Target, a CMP/dCMP-type deaminase domain-containing protein from Gemmatimonadota: MAGNTHPLNLLPDGAEPDHSRIPLYEVYMRMAEELAKRSTCARLQVGTVVTDAQLENVVAIGYNGNAKGLPNRCDSAVPGSCGCIHSEVNALVKAPGSMRDKVVFVSSSPCVMCAKLMINSGITHVFFRRPYRDPSGIELLSTAGVTPVQYDRWEHEWR

Starting antibody Fv: VH: EVKLEESGAELVRPGASVTLSCAASGYVDSKLGVHWVKQPPVGGLEWIGTLTPVAGYTAYNQNFKGRATLTADKSSSTAYMELRSLTSEDSAVYYCTRWKLLSEEGNYTLFLVYWGQGTSVTVSS VL: DIQMTQSPSSLSASLGGKVTITCQSSQDIFKLIGWYQHKPGKGPRLLIHYANHLQPDIPSRFSGSGSGRDYSFSISNLEPEDTATYYCLQYFMPPYTFGAGTKLELK

The two are predicted to dock like this:
């Protein structure tokens, strides 16, 4: 059903400052990168920030790690068997499920399972910095009209 | 290599409907959407809408909402566009096109790579 | 809706020369822009995606650049086959929108 998503407003109305001002999408991506440093997973450290469509409010945050109350380490050294809950899952379980038009900032591109969760959670755009070698999550997002956005780090010369 | 073969030219009366088809030969990732684009005799290209057959996701340009319906055959690579309540302003060449996902050293992009040759629709009284 | 302002509407240039076409989006599109060549009787042909990624079988004399809201497309060492209409397309947010097009003719 076309037209049921809110426009993503990346620029505020009104006057811009004379100096270079860091855009909110970069602030949220840097937050995701810092959250990744909280991860206890030995394999991959990922952080996630979920916002509203206007980029005005952070709705939830997460980083990958074991379930609450379990040891802060991987369950196994075998790749794919570490047992850590992905940052996207940890963030999205805290976000209001009925809220539509949410935006995700994640330090690495989502896997297929996380992509499915995002599709069901009212996410319109997923911003990420570093892709996984397996693009299946990115591909799945696109099939459901969720736009994956890999973007370069904000540069000072943008002013 | 994917080729998109569109249905043949249509000559129709105002107020009628037309259904255009777009059949792919070769491998097509059925998870990725099919899009339709209008080229009027004068002017540039206008995106009409998209359908992703597996997920059932649709999005339409407001200019065509309520008049265009996109469908596809889930067992094959054929997509359809029905355009209703035709006027002379609908006379145009209509393209189907499909996304392709490419990965290139850590970059993943979706873009409209595969295009049909176009179907000419002429609406005349 | 995202407006794509493409300039110029037409160009006339000499063989072996260079031309530059620009598109400005009404908001940041994060390099989710493609550049297409369109010749009569054929479907559009994708030349560049993600602002500056050249398609595999496209000559390196085609190039793209830009970020944010401002994007450029250039053809160097112009050849007769480059006579066509060129479009930018944003694919960041539906409705996906094309620039108005630039008709290139070689003199």

Binder residues are marked HC (heavy chain) or LC (light chain) and numbered sequentially along each chain, not by an antibody scheme. Unmarked residues belong to the target. All structures and binding effects here come from computation, not measurement.

The site combines a helix carrying I138, E139, S142, T143 and A144 with strands carrying H125, F127, T147, V149 and Q150. At the start, the HC covers the helix and nearby loops, while the LC lies against the strands and Y25. Each mutant is built on, and compared with, the best design so far, called the parent.

## Valine in CDR-H2

What happens when a tyrosine gives way to valine in HC Y57V? The calculation strongly disfavors it. In the parent, the ring rests on A144 and G145 at the end of the helix, whereas the mutant cannot be placed reliably on the target. Such small residues expose a flat stretch of backbone, which a ring probably covers better than a short, branched side chain.

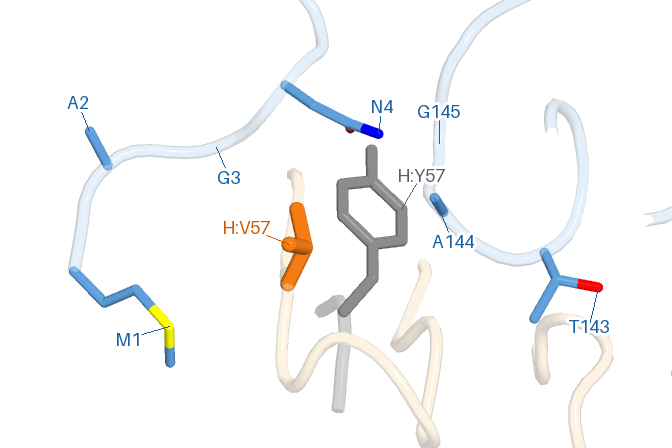
HC Y57V near T143, A144 and G145, with the old side chain gray, the new one orange and target residues blue. Here and below, any dashes link polar atoms that lie close in one sampled model; the text follows the consensus of the predictions, so the two can differ.

## CDR-H3 and CDR-L1

How does HC G106A/Y108W with LC F30T fare? It brings a large predicted loss, and no dependable binding geometry emerges. In the parent, HC G106 hydrogen-bonds to Q150 through its backbone, and HC Y108 lies against P131, P135 and I138 while bonding to the Y132 backbone. LC F30 sits among L10, Y25, F127 and V149. Stiffening the loop, enlarging one ring or removing the other could each be responsible.

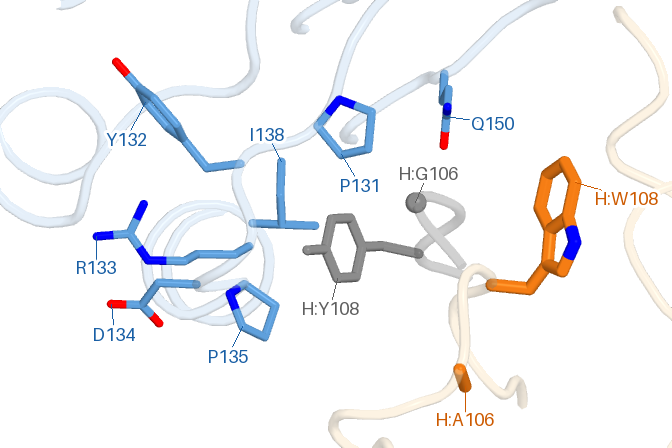
HC G106A/Y108W overlaid on the parent's pose, near P131, Y132, P135, I138 and Q150.

## Positive charges in CDR-H3

What about HC Y108R/L110K with LC F30L? This mutant is predicted to impair binding severely, and its placement is uncertain. Charges replace HC Y108, on its proline-rich patch, and HC L110, which touches S142, while LC F30 loses its ring. Burying charge on largely nonpolar surface is a plausible cost, but the three effects cannot be separated.

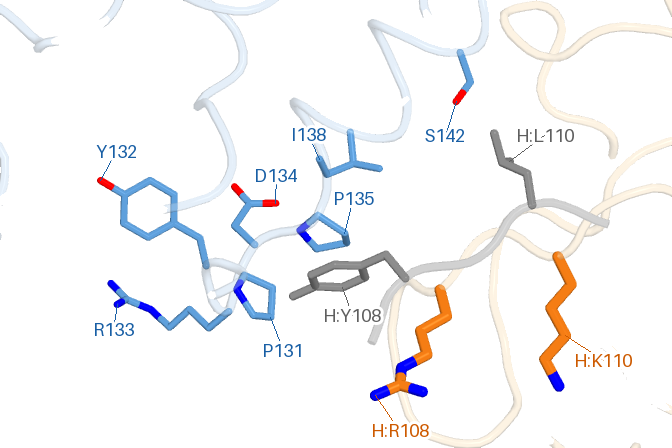
HC Y108R/L110K overlaid on the parent's pose, near P131, P135, I138 and S142.

## Beside Q150

What does a polar-to-hydrophobic swap, HC N107I, do? It comes out ahead in the prediction and becomes the parent. The asparagine in CDR-H3 forms a hydrogen bond to Q150, which the isoleucine only grazes. These contacts do not explain the gain, but they suggest that this bond is dispensable.

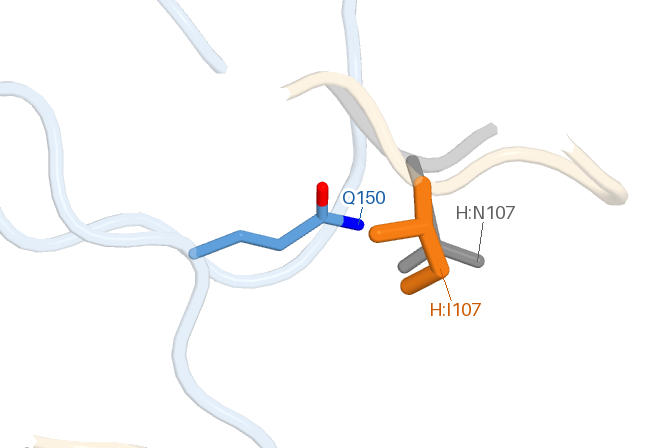
HC N107I beside Q150.

## Tyrosine in CDR-H1

How does a larger side chain, HC L32Y, suit the helix face? It is predicted to boost binding and is carried forward. The leucine hardly reaches E139 and T143. The tyrosine lies against both and hydrogen-bonds to E139, and neighboring HC K31 gains a salt bridge to the same glutamate. Longer reach and a polar tip probably suit this partly charged surface.

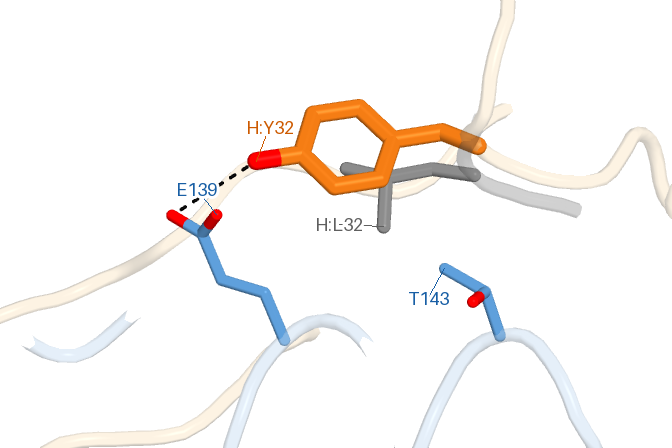
HC L32Y beside E139 and T143.

## Moving the aromatics

Where does HC Y57L/L110Y with LC F30M land? Far behind in the prediction, with no trustworthy pose. It removes the ring over A144 and G145, and also the LC F30 ring, whose neighbors now include Y151. A new ring goes in at HC 110, where leucine fits against E139 and S142. Lost packing or crowding could be at fault.

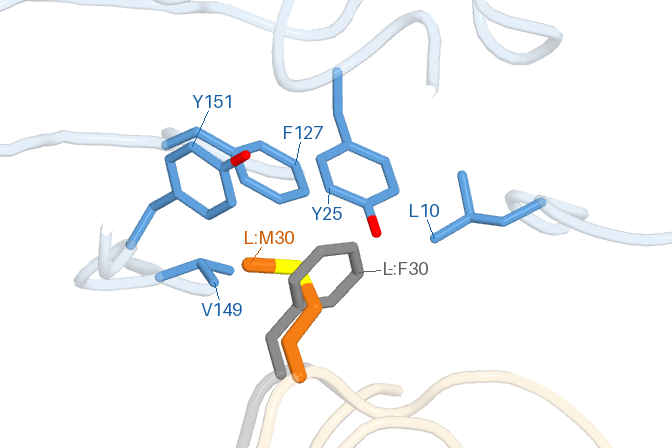
LC F30M overlaid on the parent's pose, near L10, Y25, F127, V149 and Y151.

## CDR-H2 and CDR-L3

What follows from HC A55F with LC F92L/M93R? The mutant is heavily disfavored by the calculation, and its position on the target is unresolved. In the parent, HC A55 touches A144, and LC M93 touches P7, L8 and H125. LC F92 nestles against L8, H125, F127 and V149, with backbone hydrogen bonds to H125 and T147. Size or charge changes at all three positions, so none can be singled out.

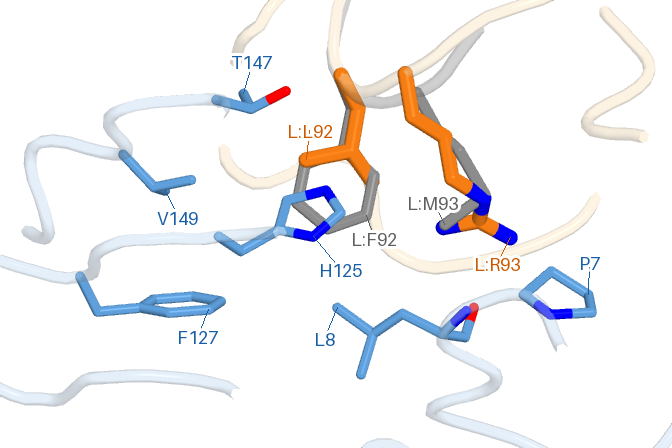
LC F92L/M93R overlaid on the parent's pose, near P7, L8, H125, F127 and V149.

## Threonine in CDR-H2

Can a small polar residue serve, as in HC Y57T? It is predicted to diminish binding. The tyrosine's packing on A144 and G145 disappears, and threonine makes no consistent contact in its place. Like valine, it seems too short to cover this surface.

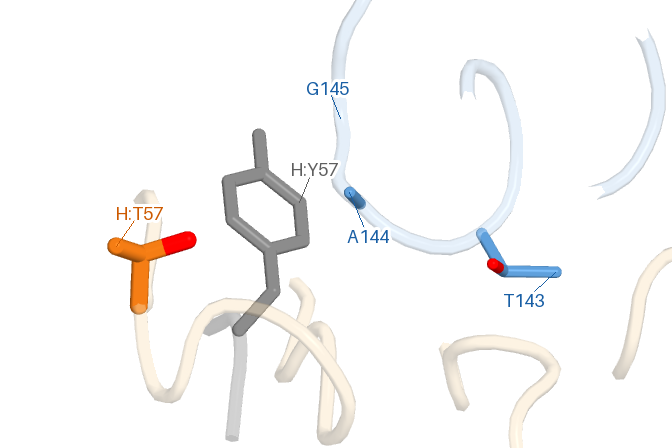
HC Y57T near T143, A144 and G145.

## Three ring positions

How does HC Y57A with LC F30H/F92Y compare? The result is a steep predicted loss, without a credible docked arrangement. Alanine gives up the ring over A144 and G145, while both LC substitutions bring polar atoms to the hydrophobic patch around F127 and V149. The HC change alone might account for a loss, so this says little about either new ring.

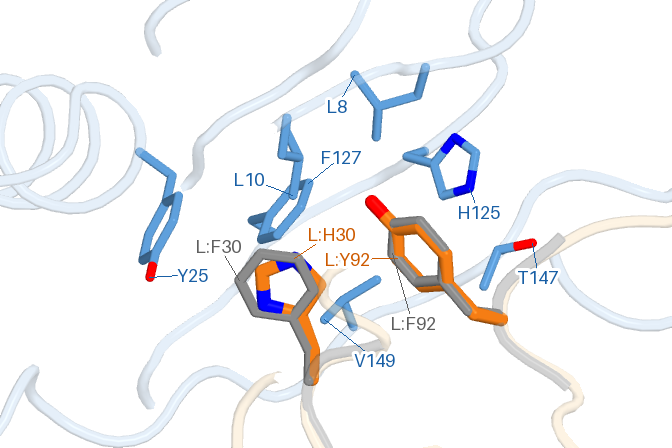
LC F30H/F92Y overlaid on the parent's pose, near Y25, H125, F127 and V149.

## Beside T143

Does one polar residue stand in for another in HC T52N? The mutant comes out behind in the prediction. The CDR-H2 threonine both packs against T143 and hydrogen-bonds to its backbone, whereas asparagine merely brushes it. Asparagine can donate hydrogen bonds too, so the difference probably lies in shape and in where the donor sits.

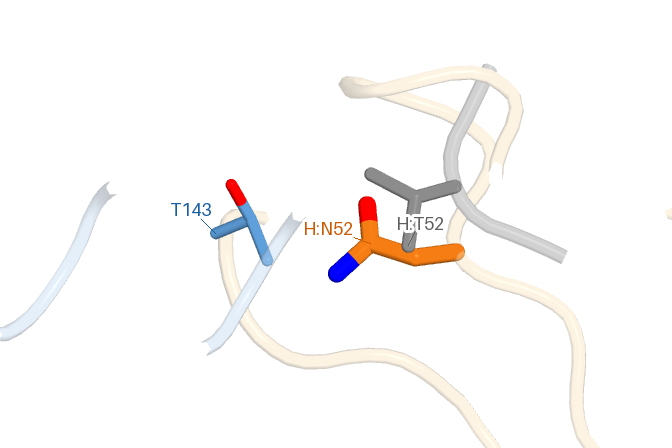
HC T52N beside T143.

## Histidine in CDR-L3

What does LC F92H do on its own? It is predicted to impair binding sharply, leaving no well-defined pose. Phenylalanine's neighbors L8, F127 and V149 are hydrophobic, and a smaller, polar ring likely fits them poorly. As a lone substitution, it shows how sensitive this position is.

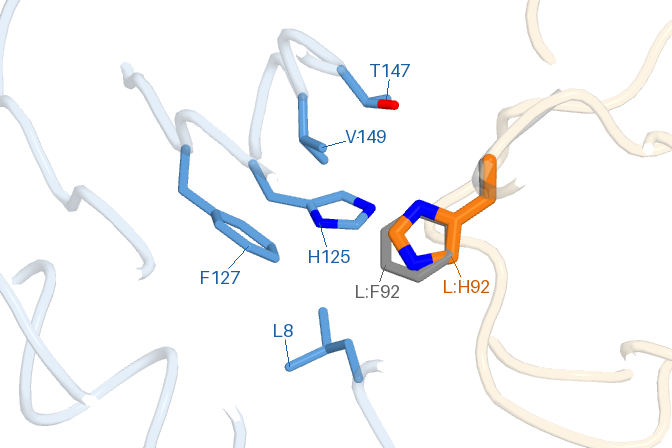
LC F92H overlaid on the parent's pose, near L8, H125, F127, T147 and V149.

## Proline in CDR-H1

How does the loop take HC Y32P? The calculation disfavors it. Proline gives up the tyrosine's hydrogen bond and packing at E139 and scarcely meets T143. Salt bridges from HC K31 to E139 and from LC K31 to D152 also vanish. Short reach, as with the original leucine, may combine with a constrained backbone.

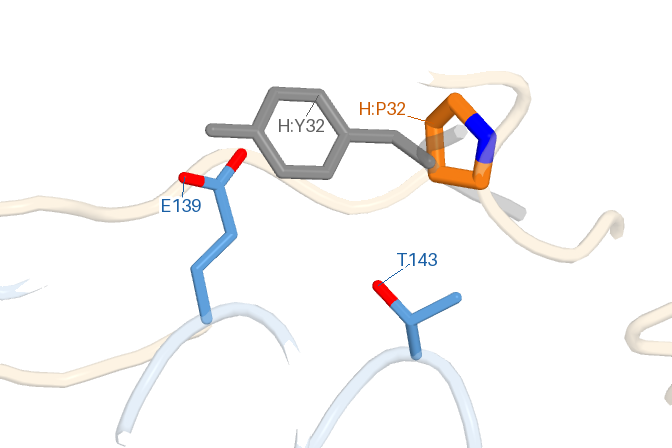
HC Y32P near E139 and T143.

## Polar residues in two loops

What comes of HC A55T with LC M93R/P94K? It yields a predicted gain and becomes the parent. HC T55 trades alanine's contact with A144 for packing on T143 and a hydrogen bond to its backbone. LC R93 keeps H125 but leaves P7 and L8. LC K94 bonds to the G145 backbone, where proline had no stable contact.

The pose also shifts: HC K31 now lies against T143 and HC Y108 reaches F128, while HC Y32 loses its hold on E139 and T143. The new bonds to the target's backbone may be what helps, but no single substitution can take the credit.

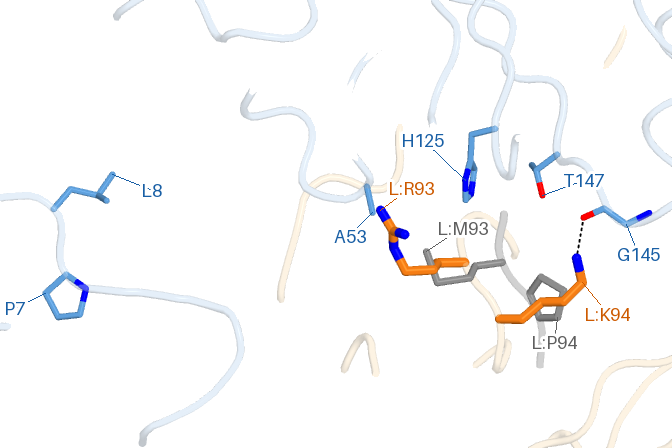
LC M93R/P94K near P7, L8, H125, G145 and T147.

## Across the light chain

How does LC L32I/Y50R/F92V perform? It falls well behind in the prediction. LC I32 packs on V149, which leucine only skimmed, but LC R50 loses tyrosine's hydrogen bond to the Q150 backbone and barely meets D152. LC V92 gives up the packing on H125, F127 and V149 and the backbone bond to H125.

As the pose moves, HC L101 gains P135 and LC R93 bonds to the L8 backbone, while HC Y108 leaves F128. The lost LC contacts probably outweigh these additions.

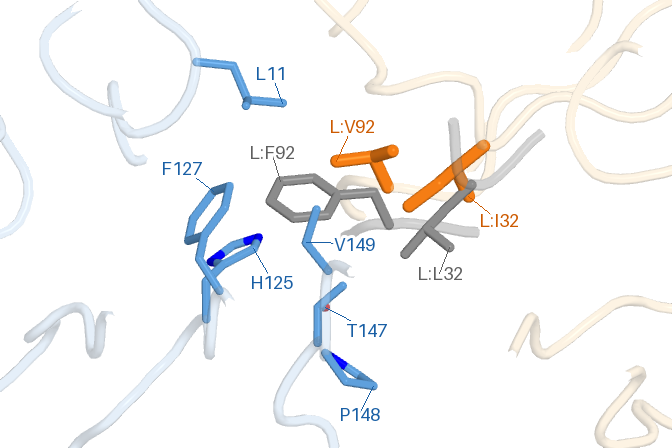
LC L32I/F92V near H125, F127, T147 and V149.

## Arginine in CDR-H1

Does the choice of basic residue matter in HC K31R? Predicted binding is essentially unchanged, so the parent stays. Arginine keeps lysine's packing on T143 and adds a salt bridge to E139. HC L110 gains S142, and HC Y108 loses F128. These changes may cancel, or the salt bridge may be worth little in competition with water.

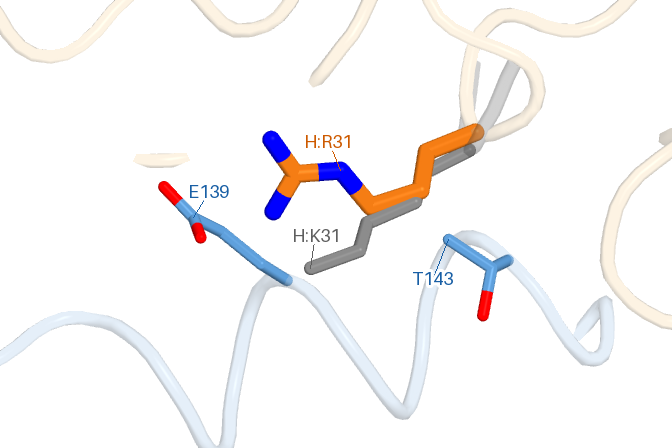
HC K31R beside E139 and T143.

## What the predictions favor

The best design carries HC L32Y/A55T/N107I and LC M93R/P94K. It has a confidently modelled interface and is predicted to bind far better than the start.

Its sequences: VH: EVKLEESGAELVRPGASVTLSCAASGYVDSKYGVHWVKQPPVGGLEWIGTLTPVTGYTAYNQNFKGRATLTADKSSSTAYMELRSLTSEDSAVYYCTRWKLLSEEGIYTLFLVYWGQGTSVTVSS VL: DIQMTQSPSSLSASLGGKVTITCQSSQDIFKLIGWYQHKPGKGPRLLIHYANHLQPDIPSRFSGSGSGRDYSFSISNLEPEDTATYYCLQYFRKPYTFGAGTKLELK

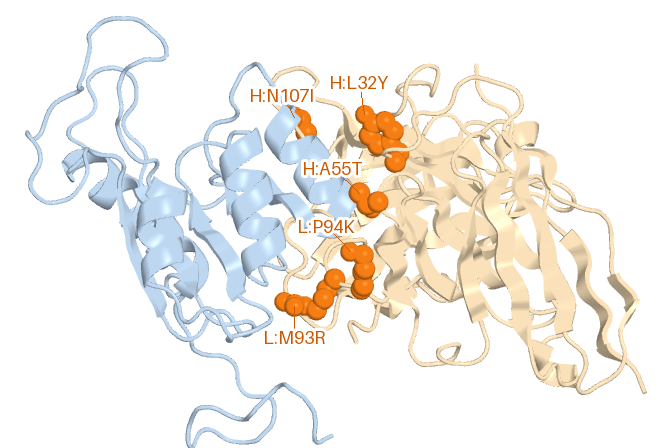
The final complex, with the target pale blue, the binder pale orange and side chains that differ from the start as orange spheres.

The predictions favor aromatic cover for the target's nonpolar surfaces: LC F92 on H125, F127 and V149, and HC Y57 over A144 and G145. LC F30, on Y25, F127, V149 and W154, and HC Y108, on F128, P131, P135 and I138, also look important, though they are only ever changed alongside other residues.

Around these rings, the favored design hydrogen-bonds to the target's backbone, with HC T55 at T143, LC K94 at G145 and LC Y50 at Q150. T143 seems to suit compact threonines at HC 52 and 55. Bonds to side chains look more negotiable, since HC 107 does better without one and an added salt bridge to E139 brings no predicted gain.

The calculations argue against small side chains at HC 57, histidine at LC 92, asparagine at HC 52, proline at HC 32, and replacing several interface aromatics at once.